# Mutating a nanobody against the transcriptional antiterminator Rof

The binding site on Rof, a transcriptional antiterminator from Pseudomonadota, poses a mixed chemical problem. Its strands and loops place aromatic and aliphatic side chains beside charged groups and exposed backbone, so a binder must cover nonpolar surface while satisfying polar neighbours. The binder here is a nanobody (VHH). All structures and effects on binding are a prediction model's estimates, presumably reasonable but not measured.

Target sequence: MTSTAAQYSPISCEFHDRLEDLATVRRPTQIHYRDADGLLQQRTETITDVYSLGGAEYLTLKTGETLRLDQLLEVDGEKLADY

Starting nanobody: EVQLLESGGGEVQPGGSLRLSCAASGFTEDVLTDSWYRQAPGKQREWVSVITRRGNINYAESVKGRFTISRDNAKNTLYLQMSSLRAEDTAVYYCVRLAVRQEGGYPTIVKYWGQGTLVTVKP

Predicted complex (target, then binder):
Amino acid sequence: MTSTAAQYSPISCEFHDRLEDLATVRRPTQIHYRDADGLLQQRTETITDVYSLGGAEYLTLKTGETLRLDQLLEVDGEKLADY
Amino acid sequence: EVQLLESGGGEVQPGGSLRLSCAASGFTEDVLTDSWYRQAPGKQREWVSVITRRGNINYAESVKGRFTISRDNAKNTLYLQMSSLRAEDTAVYYCVRLAVRQEGGYPTIVKYWGQGTLVTVKP
């Protein structure tokens, strides 16, 4: 019996493209995410970059806070679970 | 053992300049961002500036035009050049690094804080 659940799974290409659009426009955007402590956060933030590193994908907010894309729950009114 | 060590703080007159340094040592993890934060007496800690691994730079509105963040990758050192200093810039300044730690092949974001360096702007 082998199962590996620890690997990062990319989010949908459609949602990823939306994040890149938001990083280009750089307008304040409502995001819901699970922070590094596992706590649910609901904030209005500006996405400034989206990129890949070491097989995972990240976004950076204006203040430098960085999230792995699978920490996201909802962005700009769109739920990741619907994709 | 990883360490962030700030230096360059001190006492300065209004309108003066200081350059803060943050030497990073012992890091083998991929760096995501390097940032400066500050905490004035009796106030909450506030973000000052960031430089990302991709070279994007941002500043808090209160310091924009007066502070310049930079990084020397060869020396693994982060800088904050502060000019036109004002009394409200008095604070302990902290260097902060976000890095990626691989835990069983799973990338986890980890935040590291320096010990801080005091900047005092006197009338």
């Amino acid at each position: 019996m082998t199962s590996t659940a620890a690997q990062y799974s990319p989010i949908s290409c459609e949602f990823h493209d939306r994040l890149e659009d938001l990083a280009t426009v750089r307008r304040p955007t409502q995001i819901h995410y699970r922070d590094a402590d596992g706590l649910l956060q609901q904030r209005t933030e500006t996405i400034t970059d989206v990129y890949s590193l070491g097989g995972a994908e990240y976004l950076t907010l204006k203040t430098g806070e960085t999230l792995r894309l699978d920490q996201l729950l909802e962005v700009d009114g769109e739920k990741l679970a619907d994709y | 053992e990883v360490q962030l060590l700030e230096s360059g703080g001190g006492e300065v007159q209004p309108g003066g300049s200081l350059r803060l340094s943050c030497a990073a040592s012992g890091f083998t993890e991929d760096v995501l961002t390097d940032s400066w934060y500050r905490q004035a007496p009796g106030k909450q800690r506030e973000w000052v500036s960031v430089i990302t691994r991709r070279g994007n730079i941002n500043y808090a509105e209160s310091v924009k035009g007066r502070f310049t963040i930079s990084r020397d990758n060869a020396k693994n050192t982060l800088y904050l050049q502060m000019s036109s200093l004002r009394a409200e810039d008095t604070a302990v300044y902290y260097c902060v690094r976000l890095a990626v730690r691989q835990e069983g092949g799973y990338p986890t974001i980890v935040k590291y804080w320096g010990q801080g360096t005091l900047v005092t702007v006197k009338p």

Numbering runs sequentially along each chain and follows no antibody scheme. Initially, CDR1 touches target Tyr51, Leu53, Tyr58, Gly64 and Thr66. CDR2 reaches from target Asp49 to the Lys62–Gly64 segment, where framework Trp47 also rests. CDR3 meets target Ala6, Gln7, Ala56, Tyr58 and Thr66–Arg68. Every mutation is in the binder, and each trial is built on and compared with the best design so far, called the reference.

## Trial 1: Arg53Lys, Tyr106Lys and Pro107Ile

Binder Arg53 lies against target Tyr51 and Leu53. Binder Tyr106 covers target Ala6, Gln7 and Arg68, binder Pro107 touches target Ala56, and both hydrogen-bond to that arginine, the proline through its backbone. With two lysines and an isoleucine in their place, predicted affinity decreases sharply. No reliable pose emerges, so contacts cannot explain the loss.

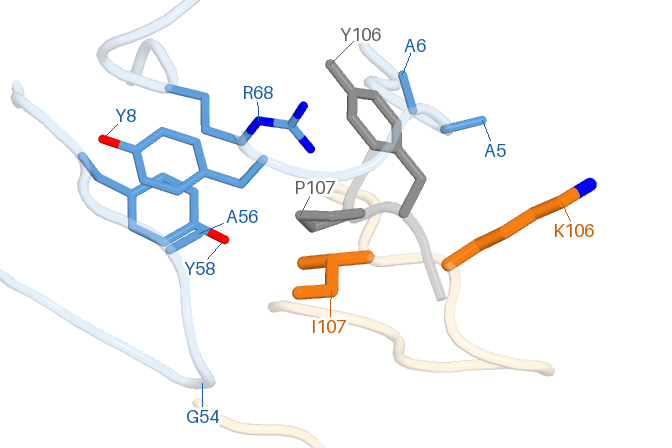
Pro107Ile and Tyr106Lys near target Ala6, Ala56 and Arg68, with old side chains gray, new ones orange and target residues blue. Each close-up shows one of several predicted models, with close polar atoms joined by dashes; the description keeps to bonds found in a majority of the models.

## Trial 2: Val50Tyr, Val100Trp and Tyr106Arg

Aromatics replace binder Val50, which rests on target Thr63 and Gly64, and binder Val100, which meets target Tyr58. Arginine replaces the tyrosine bonded to target Arg68. Computed binding goes down steeply. The binder's placement becomes uncertain; crowding at the valine sites and repulsion between the arginines are both plausible causes.

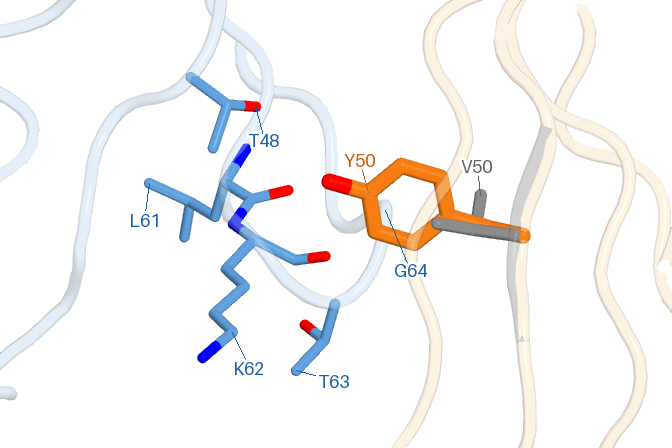
Val50Tyr laid onto the reference pose, beside target Lys62, Thr63 and Gly64.

## Trial 3: Gln102Asn and Tyr106Ile

In CDR3, Gln102 has no steady partner, while Tyr106 contacts target Ala6, Gln7 and Arg68. Changing them to asparagine and isoleucine is predicted to boost binding, and both mutations enter the reference. Binder Asn102 only grazes target Gly54. Binder Ile106 gives up the hydrogen bond and settles against target Ala5 and Ala6. An aliphatic side chain may suit these methyl groups, although neither mutation is tested alone.

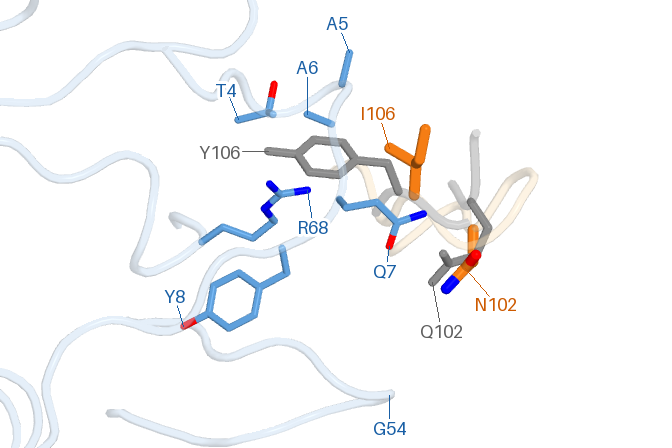
Tyr106Ile and Gln102Asn with target Ala5, Ala6, Gly54 and Arg68.

## Trial 4: Arg53Gly and Tyr59Lys

In the reference's CDR2, Arg53 leans on target Leu53 and Tyr59 brushes target Lys62. Predicted affinity decreases when they become glycine and lysine. Binder Gly53 holds no steady contact, binder Lys59 remains marginal, and binder Ile106 loses its packing against target Ala5. Removing the arginine side chain may cost packing and loosen the loop.

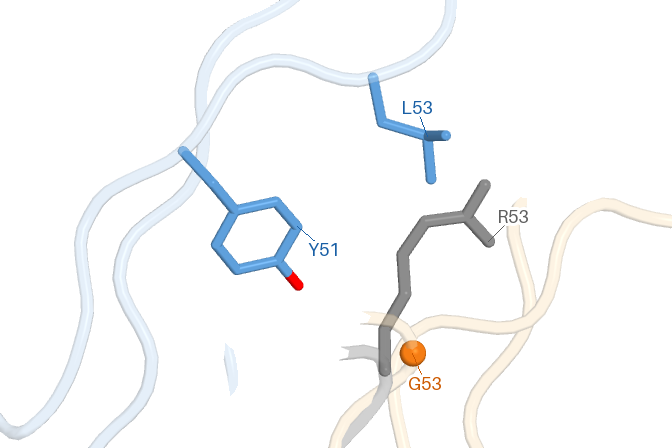
Arg53Gly beside target Tyr51 and Leu53.

## Trial 5: Asp30Val and Thr108Tyr

Asp30 in CDR1 sits against target Leu53, and Thr108 in CDR3 lightly touches target Thr4 and Ala5. The pair of mutations is predicted to diminish binding. The valine only skims target Leu53 and the tyrosine target Thr4, while binder Val100 loses its packing on target Tyr58. The added nonpolar surface apparently finds little to cover.

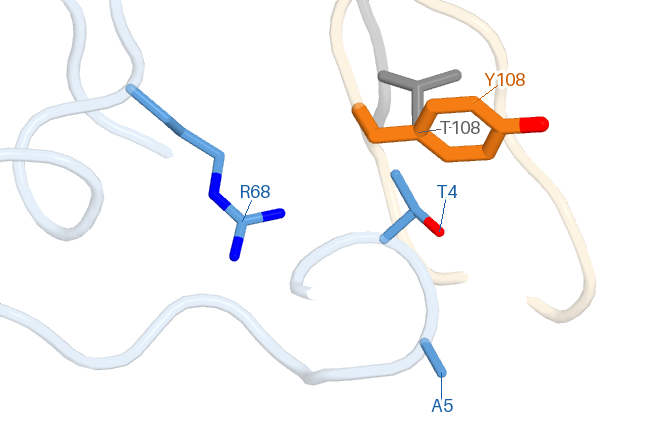
Thr108Tyr with target Thr4, Ala5 and Arg68.

## Trial 6: Asn58Trp, Gly105Glu and Ile106Ser

Asn58 in CDR2 lies against target Lys62 and hydrogen-bonds to its backbone. In CDR3, Gly105 grazes target Gln7 and Ile106 covers target Ala5 and Ala6. With all three replaced, computed binding goes down markedly. The complex cannot be modelled with confidence, perhaps because both a backbone-bonding amide and a nonpolar side chain are gone.

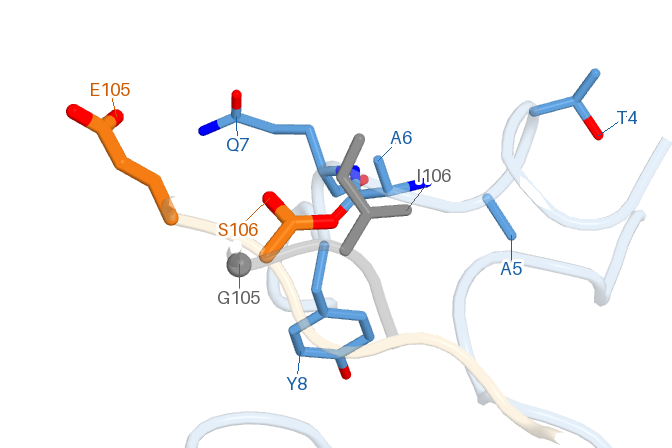
Ile106Ser and Gly105Glu near target Ala5, Ala6 and Gln7.

## Trial 7: Thr33Leu and Pro107Asp

Leucine replaces Thr33 in CDR1, which rests on target Gly64, and aspartate replaces binder Pro107, whose backbone bonds to target Arg68. Predicted affinity decreases greatly, leaving no dependable pose. Leucine may fit poorly so close to the target backbone, or the aspartate may be costly to bury.

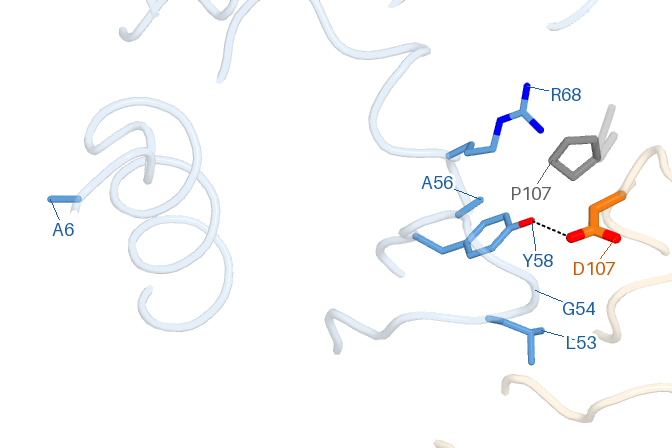
Pro107Asp among target Gly54, Ala56, Tyr58 and Arg68.

## Trial 8: Asn58Leu, Leu98His and Gly104Tyr

Binder Asn58 bonds to the backbone of target Lys62. In CDR3, Leu98 skims target Gly64–Thr66 and Gly104 skims target Gln7. Mutating the three is predicted to diminish binding severely.

Binder Leu58 contacts target Arg26, Thr48 and Lys62, and binder His98 meets target Gly64 and Glu65, while the new tyrosine stays peripheral. Binder His98, Thr33 and Tyr37 gain hydrogen bonds to the target backbone. However, binder Trp47 loses its bond to target Thr63, and binder Val50 its packing on target Thr63 and Gly64. The new contacts seem to displace a more favorable arrangement.

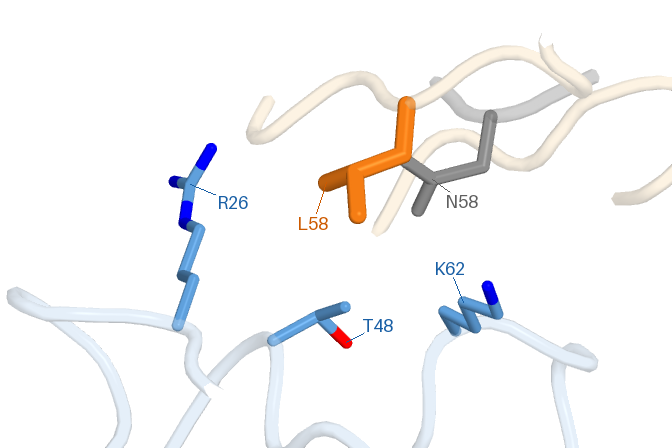
Asn58Leu with target Arg26, Thr48 and Lys62.

## Trial 9: Asp30Pro and Leu98Thr

Binder Asp30, against target Leu53, becomes proline, and binder Leu98, at the edge of target Gly64–Thr66, becomes threonine. Computed binding goes down sharply. There is no trustworthy pose to explain this, though either mutation could alter the shape of its loop.

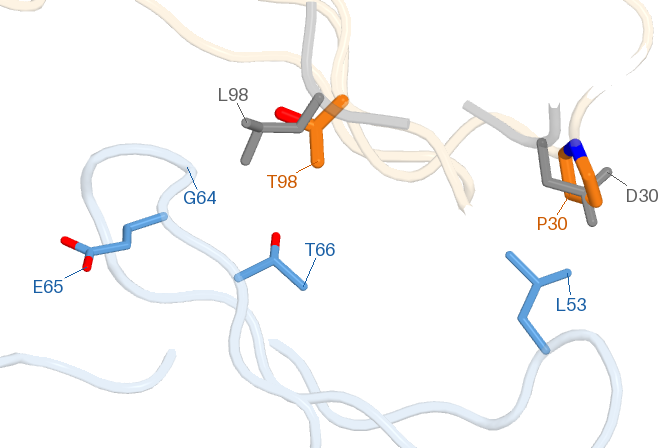
Asp30Pro and Leu98Thr with target Leu53, Gly64, Glu65 and Thr66.

## Trial 10: Asp30Thr, Arg54Lys and Pro107Gln

Binder Asp30 touches target Leu53. Arg54 in CDR2 forms a salt bridge with target Asp49 and lies against target Tyr51, and binder Pro107 bonds through its backbone to target Arg68. Predicted affinity increases with the three mutations, and all are carried forward.

Binder Thr30 keeps its predecessor's contact and binder Lys54 keeps the salt bridge, although neither this lysine nor binder Leu32 now packs against target Tyr51. Binder Gln107 retains the backbone bond, contacts target Ala56 and adds a hydrogen bond to the backbone of target Gly54. A neutral amide reaching exposed backbone is a plausible source of the gain, but its share is not isolated.

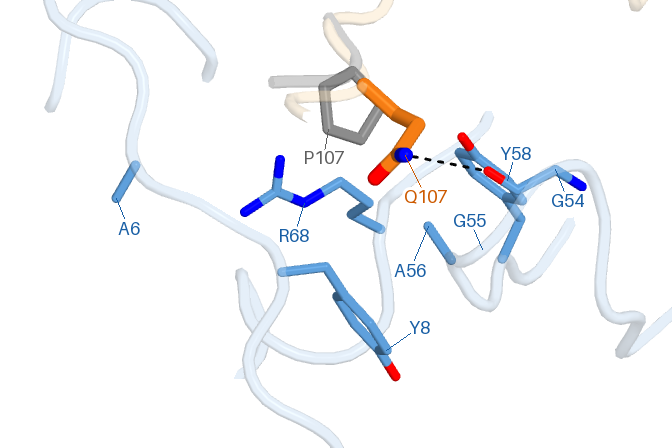
Pro107Gln with target Gly54, Ala56 and Arg68.

## Trial 11: Leu32Ile, Thr33Ser and Ile109Lys

In CDR1, Leu32 meets target Thr66 and Thr33 meets target Gly64. Ile109 in CDR3 nestles against target Tyr58, Thr66 and Leu67. Together, the mutations are predicted to diminish binding greatly, and the pose becomes unreliable. A lysine charge on this largely nonpolar patch is a likely liability, though the CDR1 changes may contribute.

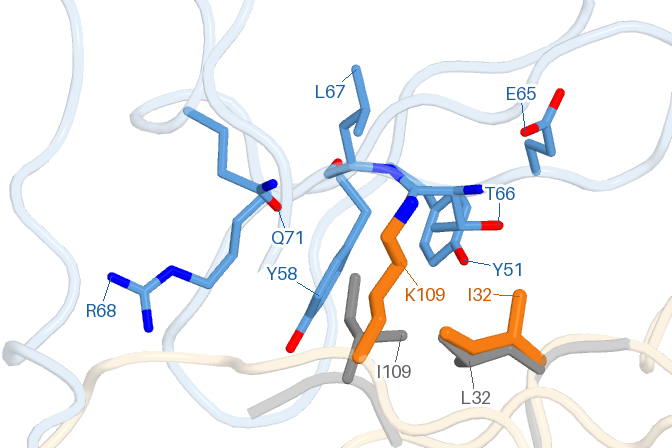
Ile109Lys and Leu32Ile laid onto the reference pose, near target Tyr58, Thr66 and Leu67.

## Trial 12: Thr33Ile, Val100Leu and Ile109Val

Binder Thr33 rests on target Gly64, while binder Val100 and Ile109 both contact target Tyr58. Each is exchanged for an aliphatic residue of similar size. Predicted affinity decreases steeply, and the model finds no convincing placement. The fit here may depend on exact shape as well as nonpolar character.

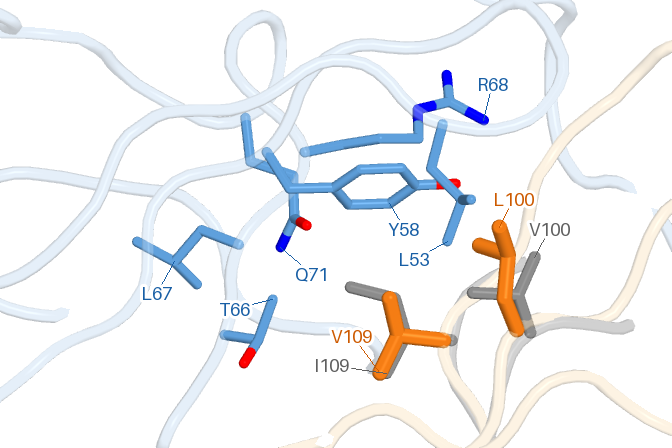
Ile109Val and Val100Leu laid onto the reference pose, near target Leu53, Tyr58 and Leu67.

## Trial 13: Arg53Tyr and Gln107Pro

Binder Arg53, now only brushing target Tyr51 and Leu53, becomes tyrosine. Binder Gln107, which engages target Gly54, Ala56 and Arg68, reverts to proline. Computed binding goes down. The tyrosine packs against both of its neighbours, but the proline keeps only the backbone bond to target Arg68. This is consistent with a useful role for the glutamine side chain, though the tyrosine could carry its own cost.

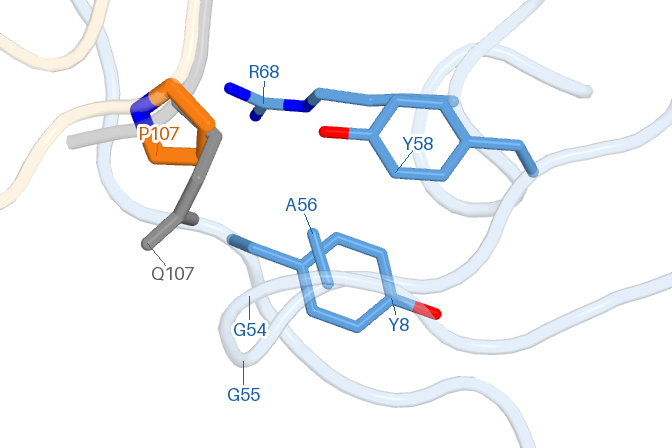
Gln107Pro beside target Gly54, Ala56 and Arg68.

## Trial 14: Arg53Leu and Thr108Ile

Both original residues make only glancing contact, binder Arg53 with target Tyr51 and Leu53, and binder Thr108 with target Ala5. Predicted affinity is essentially unchanged by the mutations, and the reference stays. The leucine packs against target Tyr51 and the isoleucine against target Ala5, while binder Asn56 gains a hydrogen bond to target Asp49. Binder Lys54 loses its salt bridge and binder Val100 its packing on target Tyr58, so gains and losses may cancel.

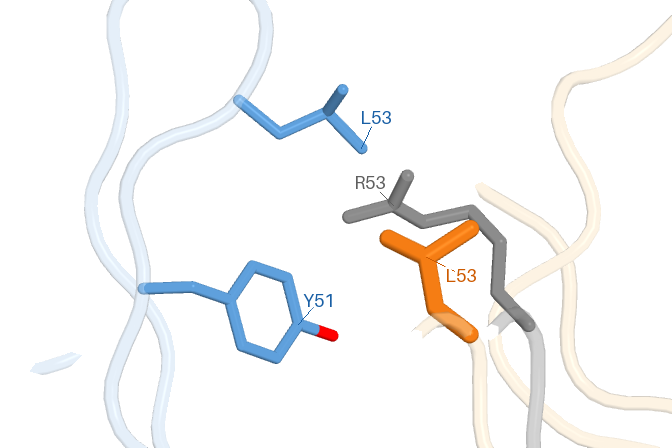
Arg53Leu beside target Tyr51 and Leu53.

## Trial 15: Thr33Ser and Arg53Ser

Serine replaces both binder Thr33, on target Gly64, and binder Arg53, at the fringe of target Tyr51 and Leu53. Computed binding goes down by a wide margin. Binder Ser33 hydrogen-bonds to the backbone of target Gly64 and binder Gln107 gains packing on target Gly54, but binder Ser53 has no steady partner. Binder Lys54, Val100 and Ile106 lose packing on target Asp49, Tyr58 and Ala6, respectively, suggesting that the smaller side chains let the interface shift.

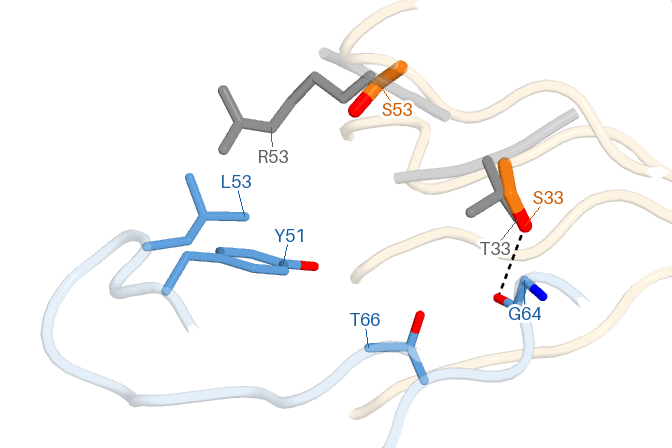
Thr33Ser and Arg53Ser with target Tyr51, Leu53, Gly64 and Thr66.

## Trial 16: Asn58Tyr, Ile106Leu and Ile109Val

Binder Asn58 bonds to the backbone of target Lys62, binder Ile106 spans target Ala5–Gln7, and binder Ile109 covers target Tyr58, Thr66 and Leu67. Replacing them is predicted to diminish binding sharply. The pose is too uncertain to read, but loss of the amide and altered aliphatic packing could both matter.

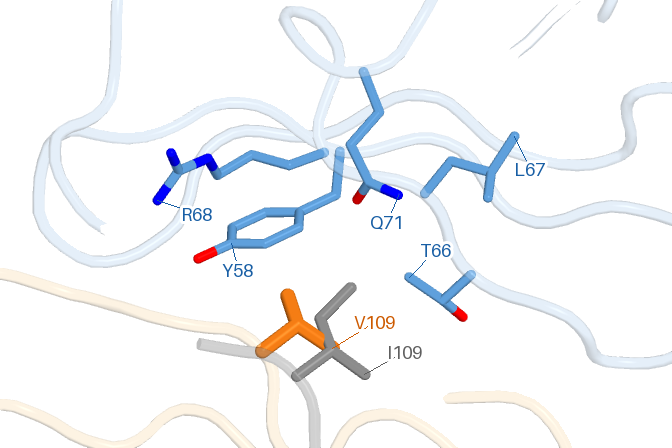
Ile109Val with target Tyr58, Thr66 and Leu67.

## Trial 17: Leu32Phe and Ile106Val

Binder Leu32, on target Thr66, grows to phenylalanine, while binder Ile106, along target Ala5–Gln7, shrinks to valine. Predicted affinity decreases greatly. No well-defined complex results; the ring may crowd its site, or the valine may reach too little of the target.

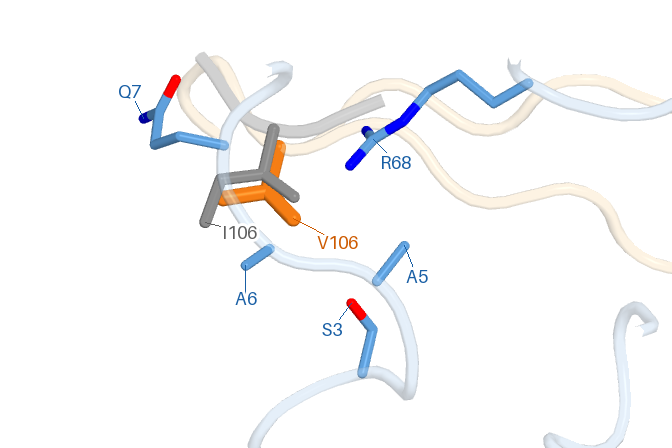
Ile106Val near target Ala5, Ala6 and Gln7.

## The resulting design

The best design is that of trial 10, which carries Asp30Thr, Arg54Lys, Gln102Asn, Tyr106Ile and Pro107Gln. Its predicted affinity is higher than that of the starting nanobody, and its interface is modelled with moderate confidence.

Final nanobody: EVQLLESGGGEVQPGGSLRLSCAASGFTETVLTDSWYRQAPGKQREWVSVITRKGNINYAESVKGRFTISRDNAKNTLYLQMSSLRAEDTAVYYCVRLAVRNEGGIQTIVKYWGQGTLVTVKP

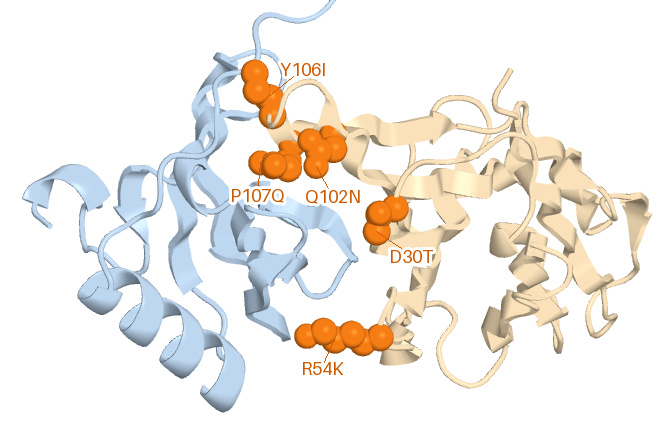
The whole final complex, with the target pale blue, the binder pale orange and side chains that differ from the start as orange spheres.

## What the predictions favor against Rof

Because every trial combines mutations, preferences at single positions remain inferences. The predictions favor a closely fitted aliphatic centre, with binder Leu32, Val100 and Ile109 over the patch formed by target Tyr58, Thr66 and Leu67. They also favor keeping binder Thr33, Trp47, Val50, Asn58 and Leu98 along target Lys62–Glu65, where the tryptophan and asparagine hydrogen-bond to the backbone.

Around this centre, the favored binder has isoleucine at 106 against target Ala5 and Ala6, glutamine at 107 reaching the backbone of target Gly54, and a positive charge at 54 facing target Asp49. A small polar residue at binder position 30 meets target Leu53, and binder position 53 appears to accept arginine or leucine.

The predictions disfavor combinations that resize or charge the central aliphatic residues, replace binder Thr33, Asn58 or Ile106, or cut binder position 53 down to glycine or serine. Even conservative exchanges accompany large losses in computed binding, and extra hydrogen bonds do not appear to compensate when established packing is lost at several places.